Designing a nanobody against a WXG100 family protein

A helical surface that mixes arginines with aromatic rings poses a double problem: a binder must cover the greasy patches while leaving nearby charges with partners or access to water. Such a surface was the site here, on a WXG100 family type VII secretion target from Eubacteriales. All structures and binding changes came from a computational model, and none was measured.

Target sequence: MKSSAEIRFDFQNARLQADRLEALADKIDSQVTDKMEDTAQQLHAAWTGDSANRFIAKHDDLRQQVRQSSRELRSIADEIRRIARRVYDAEMEALRIIAQRSSGGGGGGGGGR

Starting nanobody: EVQLAESGGGLVEPGGSLRLSCAASGRNLDLYDYGWGRQAPGKQRELVATIDTDENTAYVDSVKGRFTISRDNAKNTVYLQMNSLKPEDTAVYYCNAMDPRRPSEEDDSWGQGTQVTVSS

The predicted pose of the binder on its target:
């Protein structure tokens, strides 16, 4: 059975993992998608015609797919934080109930009926 | 609103020991949970140990039996005793404070860090 310290350790650790996913998403945005946008602007300025237009469109589609992956990482990070909070609340409540049975032998904390 | 300052890092041989200290300043320091994290070069920070207001502790598996966290509320200081050090323990070690009354709202406070290097 987890102690309150272990419950809090697990909660903080889960939040730190979510921060790692956001840091990865930030890296993708800054080092991939922003550079792809710069490339597209340079090509648009220097190259014209049907072949240029088709390449720029494919490049933009790829850039949007990469940006989608970044958004998914951020969504997963948010979900981890939400789940970690629900688990924390549930585990702390269970520990509180057990403490009440051990200290009092009755009363306190229990549900109705 | 809690400020944290780490000290005690250094260079040590494998198998050696170090004791890290974290001086806390601010208000209501006895009401906080404290912990230690570490960050190795090129890696993300990981949580190493925590201690609550009742002095219950928790550790990451890789340091169990080797590291001991403690707190001295009279001195507003948190310690990490590190024994049987290994090269994989090389990292910058950070002290951390969390208000357990606001677990959903907390931004953890972290110190500036102290370097621990275990060289073979």
């Amino acid at each position: 059975m987890k102690s309150s310290a272990e419950i809090r350790f697990d909660f903080q650790n889960a939040r730190l993992q979510a921060d790692r996913l956001e840091a990865l998403a930030d890296k993708i945005d800054s080092q991939v998608t922003d550079k792809m946008e710069d490339t597209a602007q340079q090509l648009h300025a220097a190259w014209t015609g049907d072949s240029a237009n088709r390449f720029i469109a494919k490049h933009d589609d790829l850039r949007q797919q990469v940006r989608q992956s970044s958004r998914e990482l951020r969504s997963i990070a948010d979900e981890i934080r939400r789940i970690a909070r629900r688990v924390y609340d549930a585990e702390m409540e269970a520990l509180r109930i057990i403490a009440q049975r051990s200290s009092g032998g009755g009363g306190g904390g229990g549900g109705g009926r | 609103e809690v400020q944290l300052a780490e000290s005690g890092g250094g260079l040590v041989e494998p198998g050696g020991s170090l004791r890290l200290s974290c001086a806390a300043s601010g208000r209501n320091l006895d009401l906080y949970d404290y912990g230690w994290g570490r960050q190795a070069p090129g890696k993300q920070r990981e949580l190493v140990a925590t201690i609550d207001t009742d002095e219950n502790t928790a550790y990451v598996d890789s340091v169990k039996g080797r590291f001991t966290i403690s707190r001295d509320n009279a001195k507003n200081t948190v310690y990490l005793q590190m024994n049987s050090l290994k090269p994989e323990d090389t990292a910058v070690y950070y002290c951390n404070a969390m208000d357990p009354r606001r677990p959903s709202e907390e931004d953890d406070s972290w110190g500036q860090g102290t370097q621990v290097t275990v060289s073979s």

Numbering runs sequentially along each chain, without an antibody scheme. In the starting model, the binder's CDR2 lay against target A5, E6 and F9, and its framework met F9, Q12, N13 and R20. D33 in CDR1 paired with target R8, while CDR3 reached F11, Q12, R15, R85 and Y88. Swaps always refer to the binder, and each candidate was built on the best design so far.

Candidate 1 combined A58->E in CDR2 with P103->F in CDR3. A58 had rested against target A5, E6 and F9, and P103 against F11 and Y88. The binder with both swaps was a weaker predicted hit than the starting design, which was retained. F103 added contact with target R8 and R85, including a backbone hydrogen bond to R85. E58 kept the alanine's neighbours but put a negative charge beside target E6. Repulsion may have outweighed the added contact, although neither swap was tested alone.

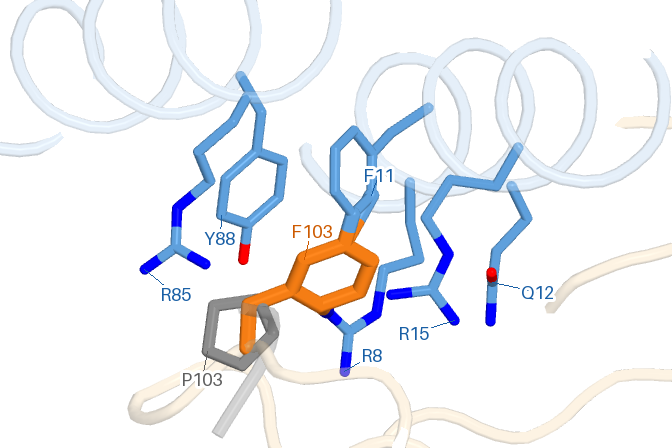
P103->F near target R8, F11, R85 and Y88, with the old side chain gray, the new one orange and target residues blue. These views use one predicted model apiece and draw its polar contacts as dashes; the text counts only contacts that most of the models share.

Candidate 2 made A58->G and Y59->T in CDR2. A58 sat on target A5, E6 and F9, while Y59 only grazed F9. Predicted binding moved sharply downward, and the pair was dropped. The model could not place this binder reliably. Losing the alanine's methyl group and the tyrosine's ring may have loosened this part of the nanobody.

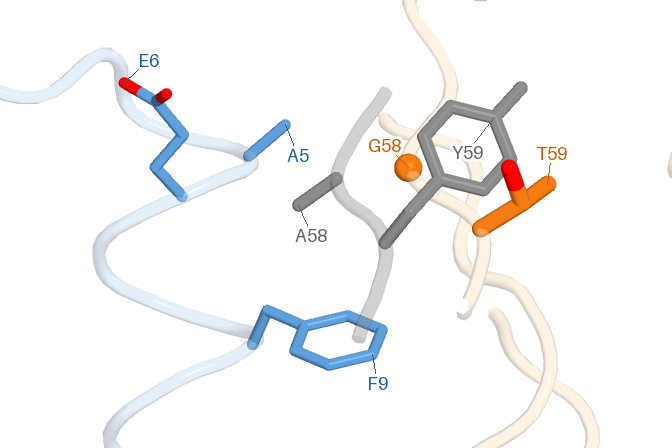
A58->G and Y59->T beside target A5, E6 and F9.

Candidate 3 carried M98->F in CDR3, where the methionine had leaned on target Q12. The swap appeared beneficial to predicted binding, and this became the best design so far. F98 touched target R8, F11 and Y88 as well as Q12, and binder T50 gained a hydrogen bond to the backbone of A5. A flat, rigid ring probably suited these aromatic and long polar side chains better than a flexible methionine did.

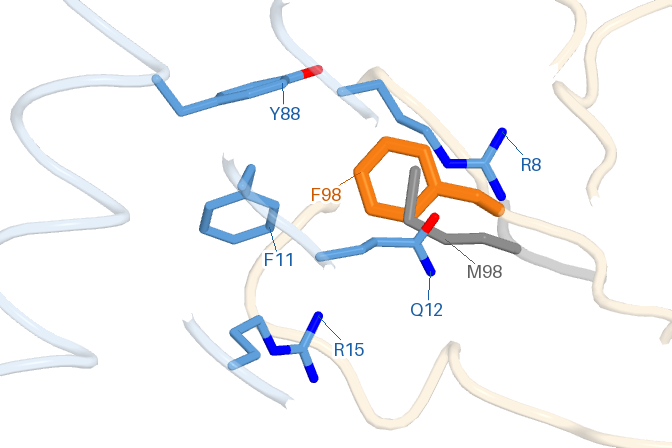
M98->F among target R8, F11, Q12, R15 and Y88.

Candidate 4 tried D99->V, at a CDR3 position with no consistent target contact. This binder was predicted to be a weaker hit than candidate 3 and was set aside. V99 found no partner either. Binder P100 lost its backbone hydrogen bond to target Y88, and P103 lost contact with F11 and R85, suggesting an indirect effect through the shape of the loop.

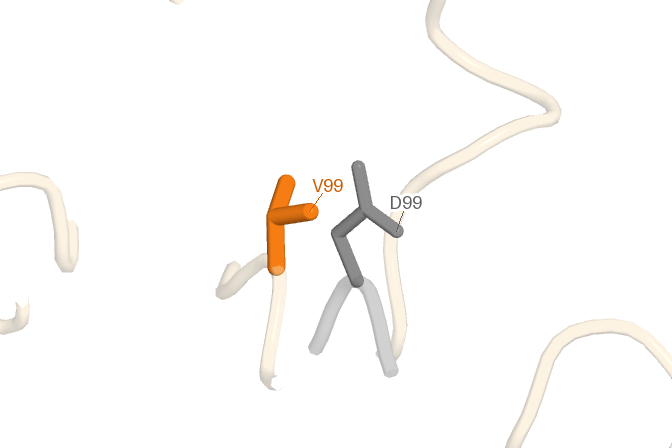
D99->V, with no target residue close enough to be drawn.

Candidate 5 made D107->Y in CDR3, replacing an aspartate that just brushed target R15. Predicted binding showed no clear movement either way, so candidate 3 stayed in place. The tyrosine made no lasting contact with the target. A large ring presumably offers little where it has nothing to lie against.

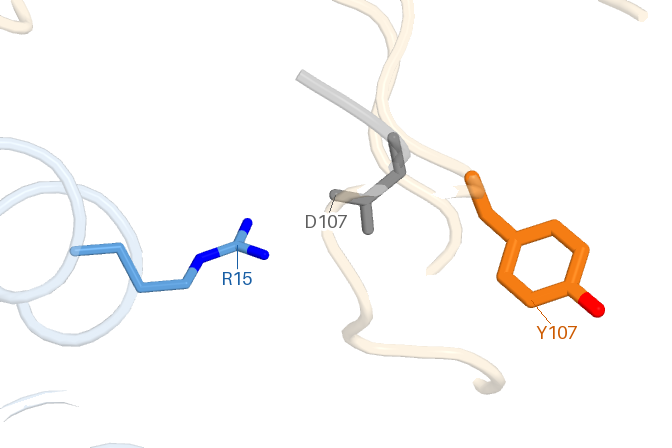
D107->Y near target R15.

Candidate 6 introduced F98->K, replacing the ring that touched target R8, F11, Q12 and Y88. The swap appeared severely detrimental to predicted binding and was discarded. No dependable arrangement of the complex emerged. Lysine both removed the aromatic surface and brought positive charge near target R8 and R15, either of which could have hurt.

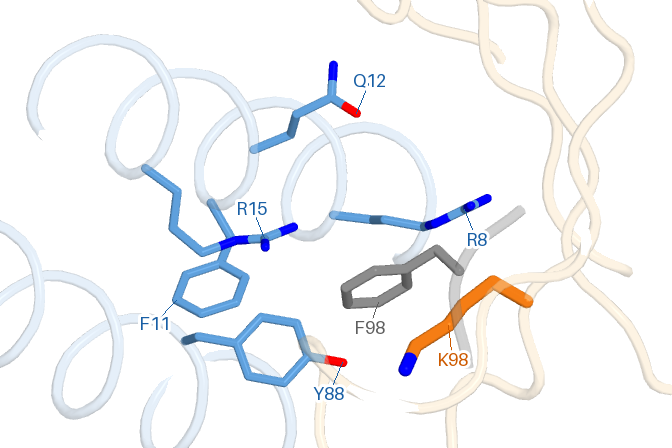
F98->K with target R8, F11, Q12, R15 and Y88.

Candidate 7 paired N96->G with D108->A in CDR3. N96 had hydrogen-bonded to target R8 and Q12, and D108 had formed a salt bridge with R15. The resulting binder was a far weaker predicted hit than candidate 3, which remained the parent. Its position on the target was uncertain. Neither new residue could replace those polar side-chain bonds, a likely cause, though the loss could not be divided between the swaps.

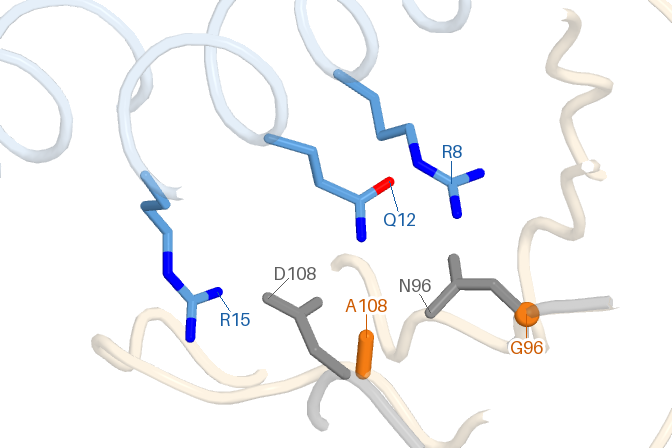
N96->G and D108->A, superimposed on the parent complex, near target R8, Q12 and R15.

Candidate 8 combined D99->V with P100->I. D99 had no regular partner, and the backbone of P100 hydrogen-bonded to target Y88. The direction of predicted binding was upward, and both swaps were carried forward in a new best design so far. The binder shifted on the target. I100 settled against target R8, F11 and Y88, and the backbone of V99 bonded to R15. Binder D33 gained a salt bridge to R8, and R45 and L47 gained contact with L16 and N13, while Y34 and T50 lost hydrogen bonds. Replacing proline probably freed the backbone and supplied a good hydrophobic fit. Since D99->V alone had been unfavorable, the gain depended on the isoleucine, but P100->I was never tested by itself.

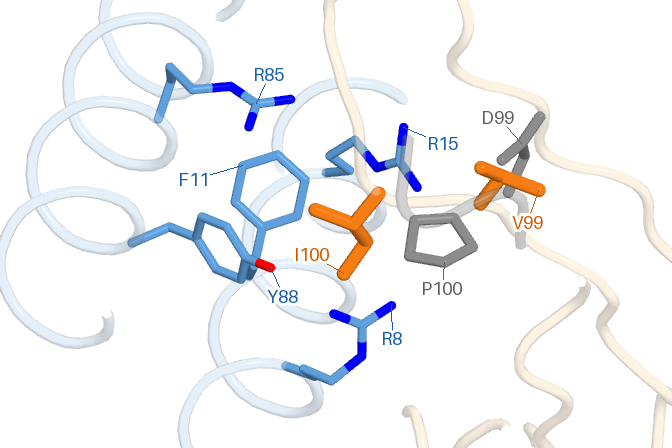
D99->V and P100->I, with the two binders superimposed, near target R8, F11, R15, R85 and Y88.

Candidate 9 reversed a charge in CDR1 with D33->R, where the aspartate had a salt bridge to target R8. This appeared detrimental to predicted binding and was not kept. R33 lay against R8 and hydrogen-bonded to Q12, while binder D52 took up a salt bridge with R8. Binder R45 lost target L16, and D108 lost its hydrogen bond to Q12. The rearrangement apparently did not repay exchanging an attractive charge pair for neighbouring positive charges.

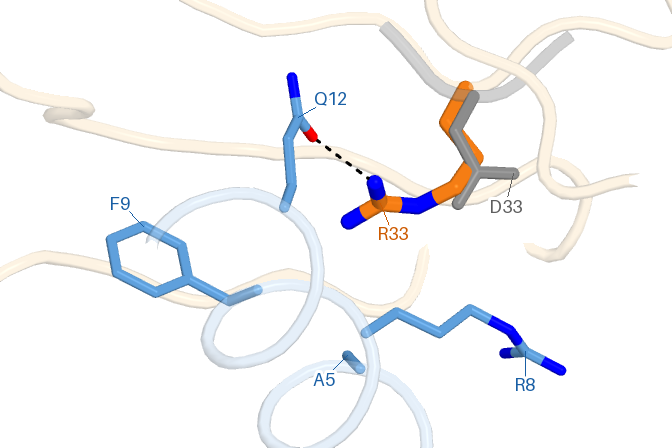
D33->R beside target A5, R8, F9 and Q12.

Candidate 10 joined N56->A in CDR2 with F98->I. N56 skimmed target A5, and F98, in the shifted complex, rested on Q12. The binder with this pair was a weaker predicted hit, leaving candidate 8 in place. Both new residues kept the same neighbours, but binder N96 and D108 lost their hydrogen bonds to Q12. The branched isoleucine may have disturbed that polar network, although a contribution from A56 could not be excluded.

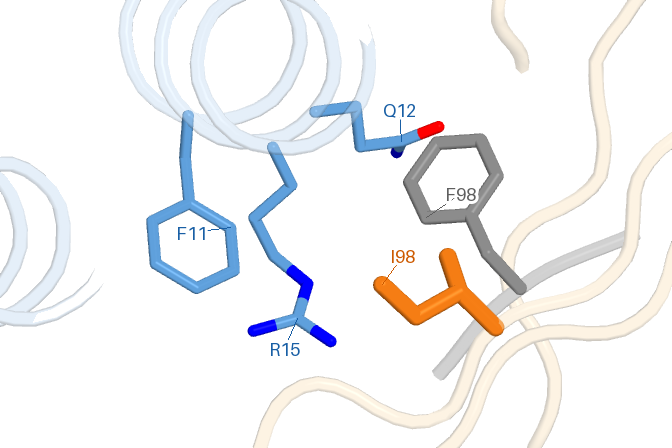
F98->I near target F11, Q12 and R15.

Candidate 11 restored the original methionine with F98->M, removing the ring from target Q12. Predicted binding went steeply downward, and F98 was retained. M98 touched Q12 and R15, and the backbone hydrogen bond to target R85 passed from binder R101 to I100. These small contact changes did not explain so large a loss, but its direction agreed with candidate 3.

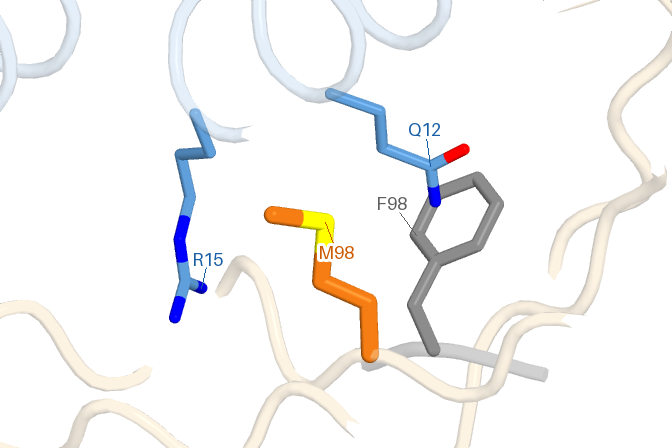
F98->M beside target Q12 and R15.

Candidate 12 tested F98->L, again replacing the ring that lay on target Q12. The swap appeared strongly detrimental to predicted binding and was rejected. L98 touched F11 and Q12, but binder I100 lost contact with target R8, even as R45 and R102 gained backbone bonds to R20 and R85. Hydrophobicity alone seemed insufficient at position 98, where the ring's shape may have helped to position the loop.

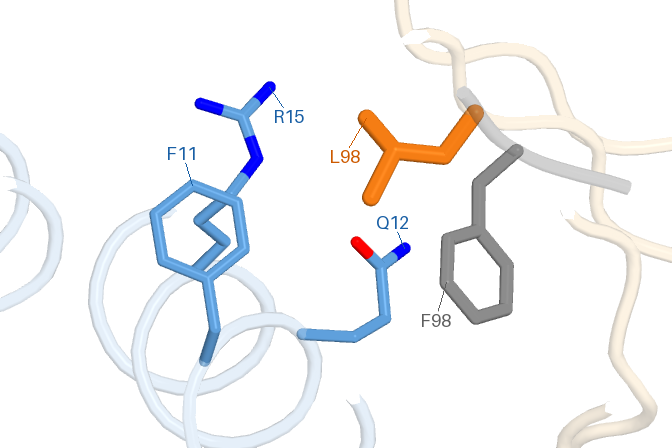
F98->L beside target F11, Q12 and R15.

Candidate 13 made N56->F, at the CDR2 position that lightly touched target A5. This binder was predicted to be a hit comparable to candidate 8, which remained the best design so far. The phenylalanine was just as marginal a neighbour of A5, so it probably buried too little surface to matter.

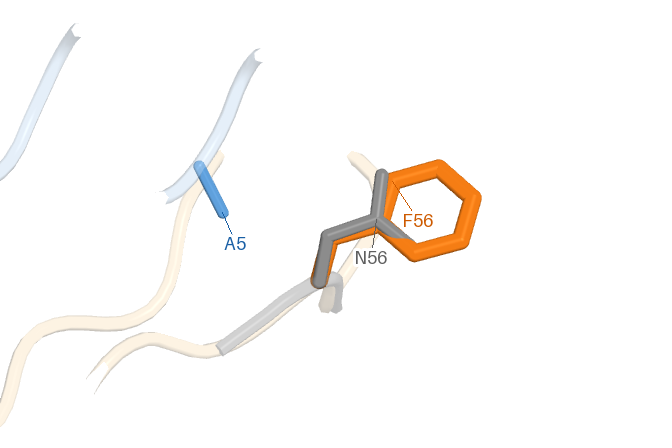
N56->F near target A5.

Candidate 14 combined I100->M with E106->W in CDR3. I100 contacted target R8, F11 and Y88, while E106 lay against F11 and formed salt bridges with R15 and R85. Predicted binding moved downward, and neither swap was kept. M100 held F11 and Y88 but lost R8. W106 touched F11, R15 and R81 but could not form salt bridges, and hydrogen bonds from binder R101 and D108 also disappeared. Lost charge pairing was a plausible cost, though the methionine may have contributed.

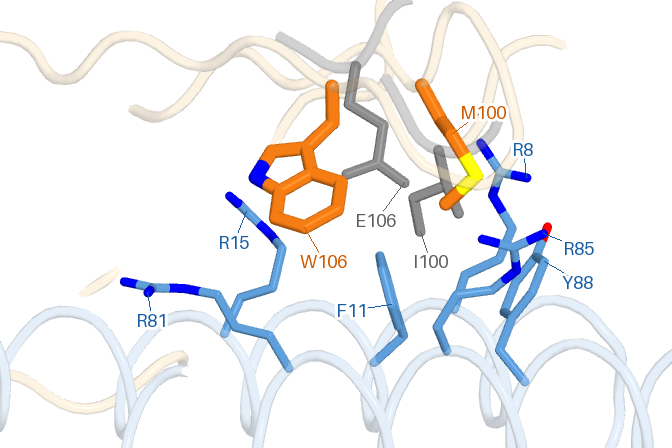
I100->M and E106->W among target R8, F11, R15, R81, R85 and Y88.

Candidate 15 made I100->G, removing the side chain that met target R8, F11 and Y88. This appeared highly detrimental to predicted binding, so I100 stayed. Glycine offered only a backbone hydrogen bond to R8, and binder E106 lost its salt bridges to R15 and R85. The isoleucine probably both covered the aromatic patch and steadied the loop, aligning more distant contacts.

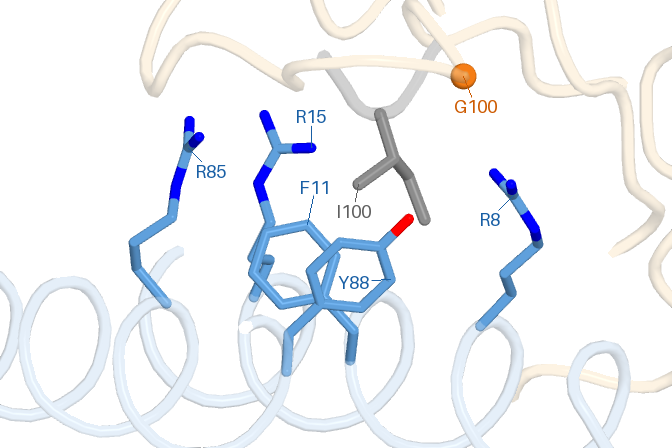
I100->G near target R8, F11, R15, R85 and Y88.

Candidate 16 paired F98->S with I100->Y. F98 had rested on target Q12, and I100 on R8, F11 and Y88. The binder with both was a weaker predicted hit than candidate 8 and was set aside. S98 scarcely reached Q12. Y100 left R8 and Y88 for F11, Q12 and R15, hydrogen-bonding to Q12 and, through its backbone, to R85. The tyrosine may have partly replaced the missing ring, which would explain a milder loss than with the single swaps at position 98.

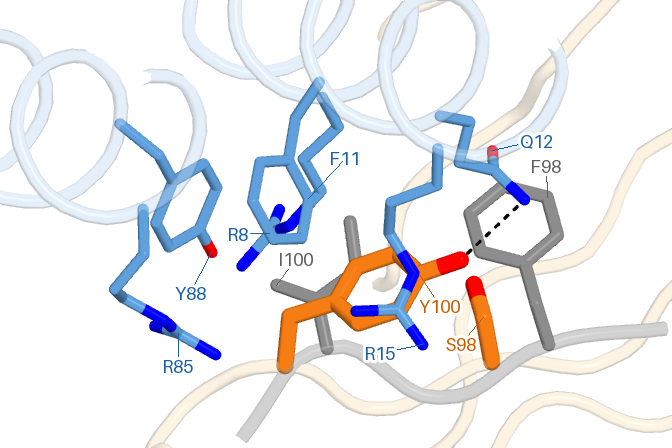
F98->S and I100->Y among target R8, F11, Q12, R15, R85 and Y88.

Candidate 17 made N96->D and R101->Q in CDR3. N96 hydrogen-bonded to target Q12, and the backbone of R101 to R85. The predicted direction for binding was downward, and the pair was dropped. D96 kept the bond to Q12, but Q101 only grazed R85, whose backbone partner became binder I100. Binder E106 lost its salt bridges to R15 and R85. Altered charges may have rearranged the loop, but neither swap could be singled out.

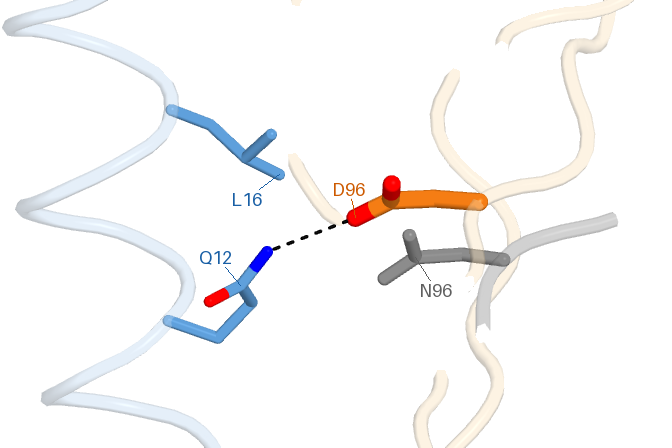
N96->D beside target Q12 and L16.

The best design overall was candidate 8, carrying M98->F, D99->V and P100->I. It was predicted to bind far better than the starting nanobody, with moderate confidence in the modelled interface.

Final nanobody: EVQLAESGGGLVEPGGSLRLSCAASGRNLDLYDYGWGRQAPGKQRELVATIDTDENTAYVDSVKGRFTISRDNAKNTVYLQMNSLKPEDTAVYYCNAFVIRRPSEEDDSWGQGTQVTVSS

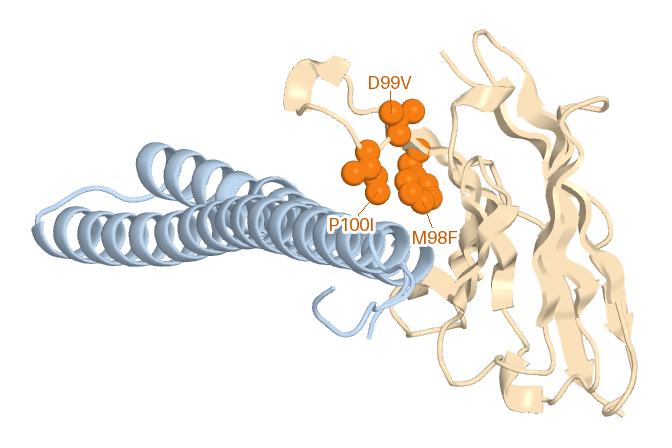
The whole final complex, with the target pale blue, the binder pale orange and side chains that differ from the start as orange spheres.

For this target, the predictions favored a hydrophobic centre in CDR3 supported by polar partners. Binder position 98 did best with phenylalanine against target Q12. Position 100 did best with isoleucine against R8, F11 and Y88, accompanied by V99. Around them, the preferred design kept acidic D33 facing target R8, acidic E106 between R15 and R85, and N96 and D108 hydrogen-bonding to Q12, although only D33 was tested alone. Small A58 sat against target A5, E6 and F9, with L47 and T50 also covering F9.

The predictions argued against replacing the ring at 98, placing glycine at 100, introducing V99 while P100 remained, or putting positive charge at 33 or 98. Paired swaps suggested, less firmly, avoiding an acid beside target E6, trimming binder positions 58 and 59 together, or removing the polar partners of Q12, R15 and R85. Aromatic rings at the peripheral positions 56 and 107 brought no predicted gain.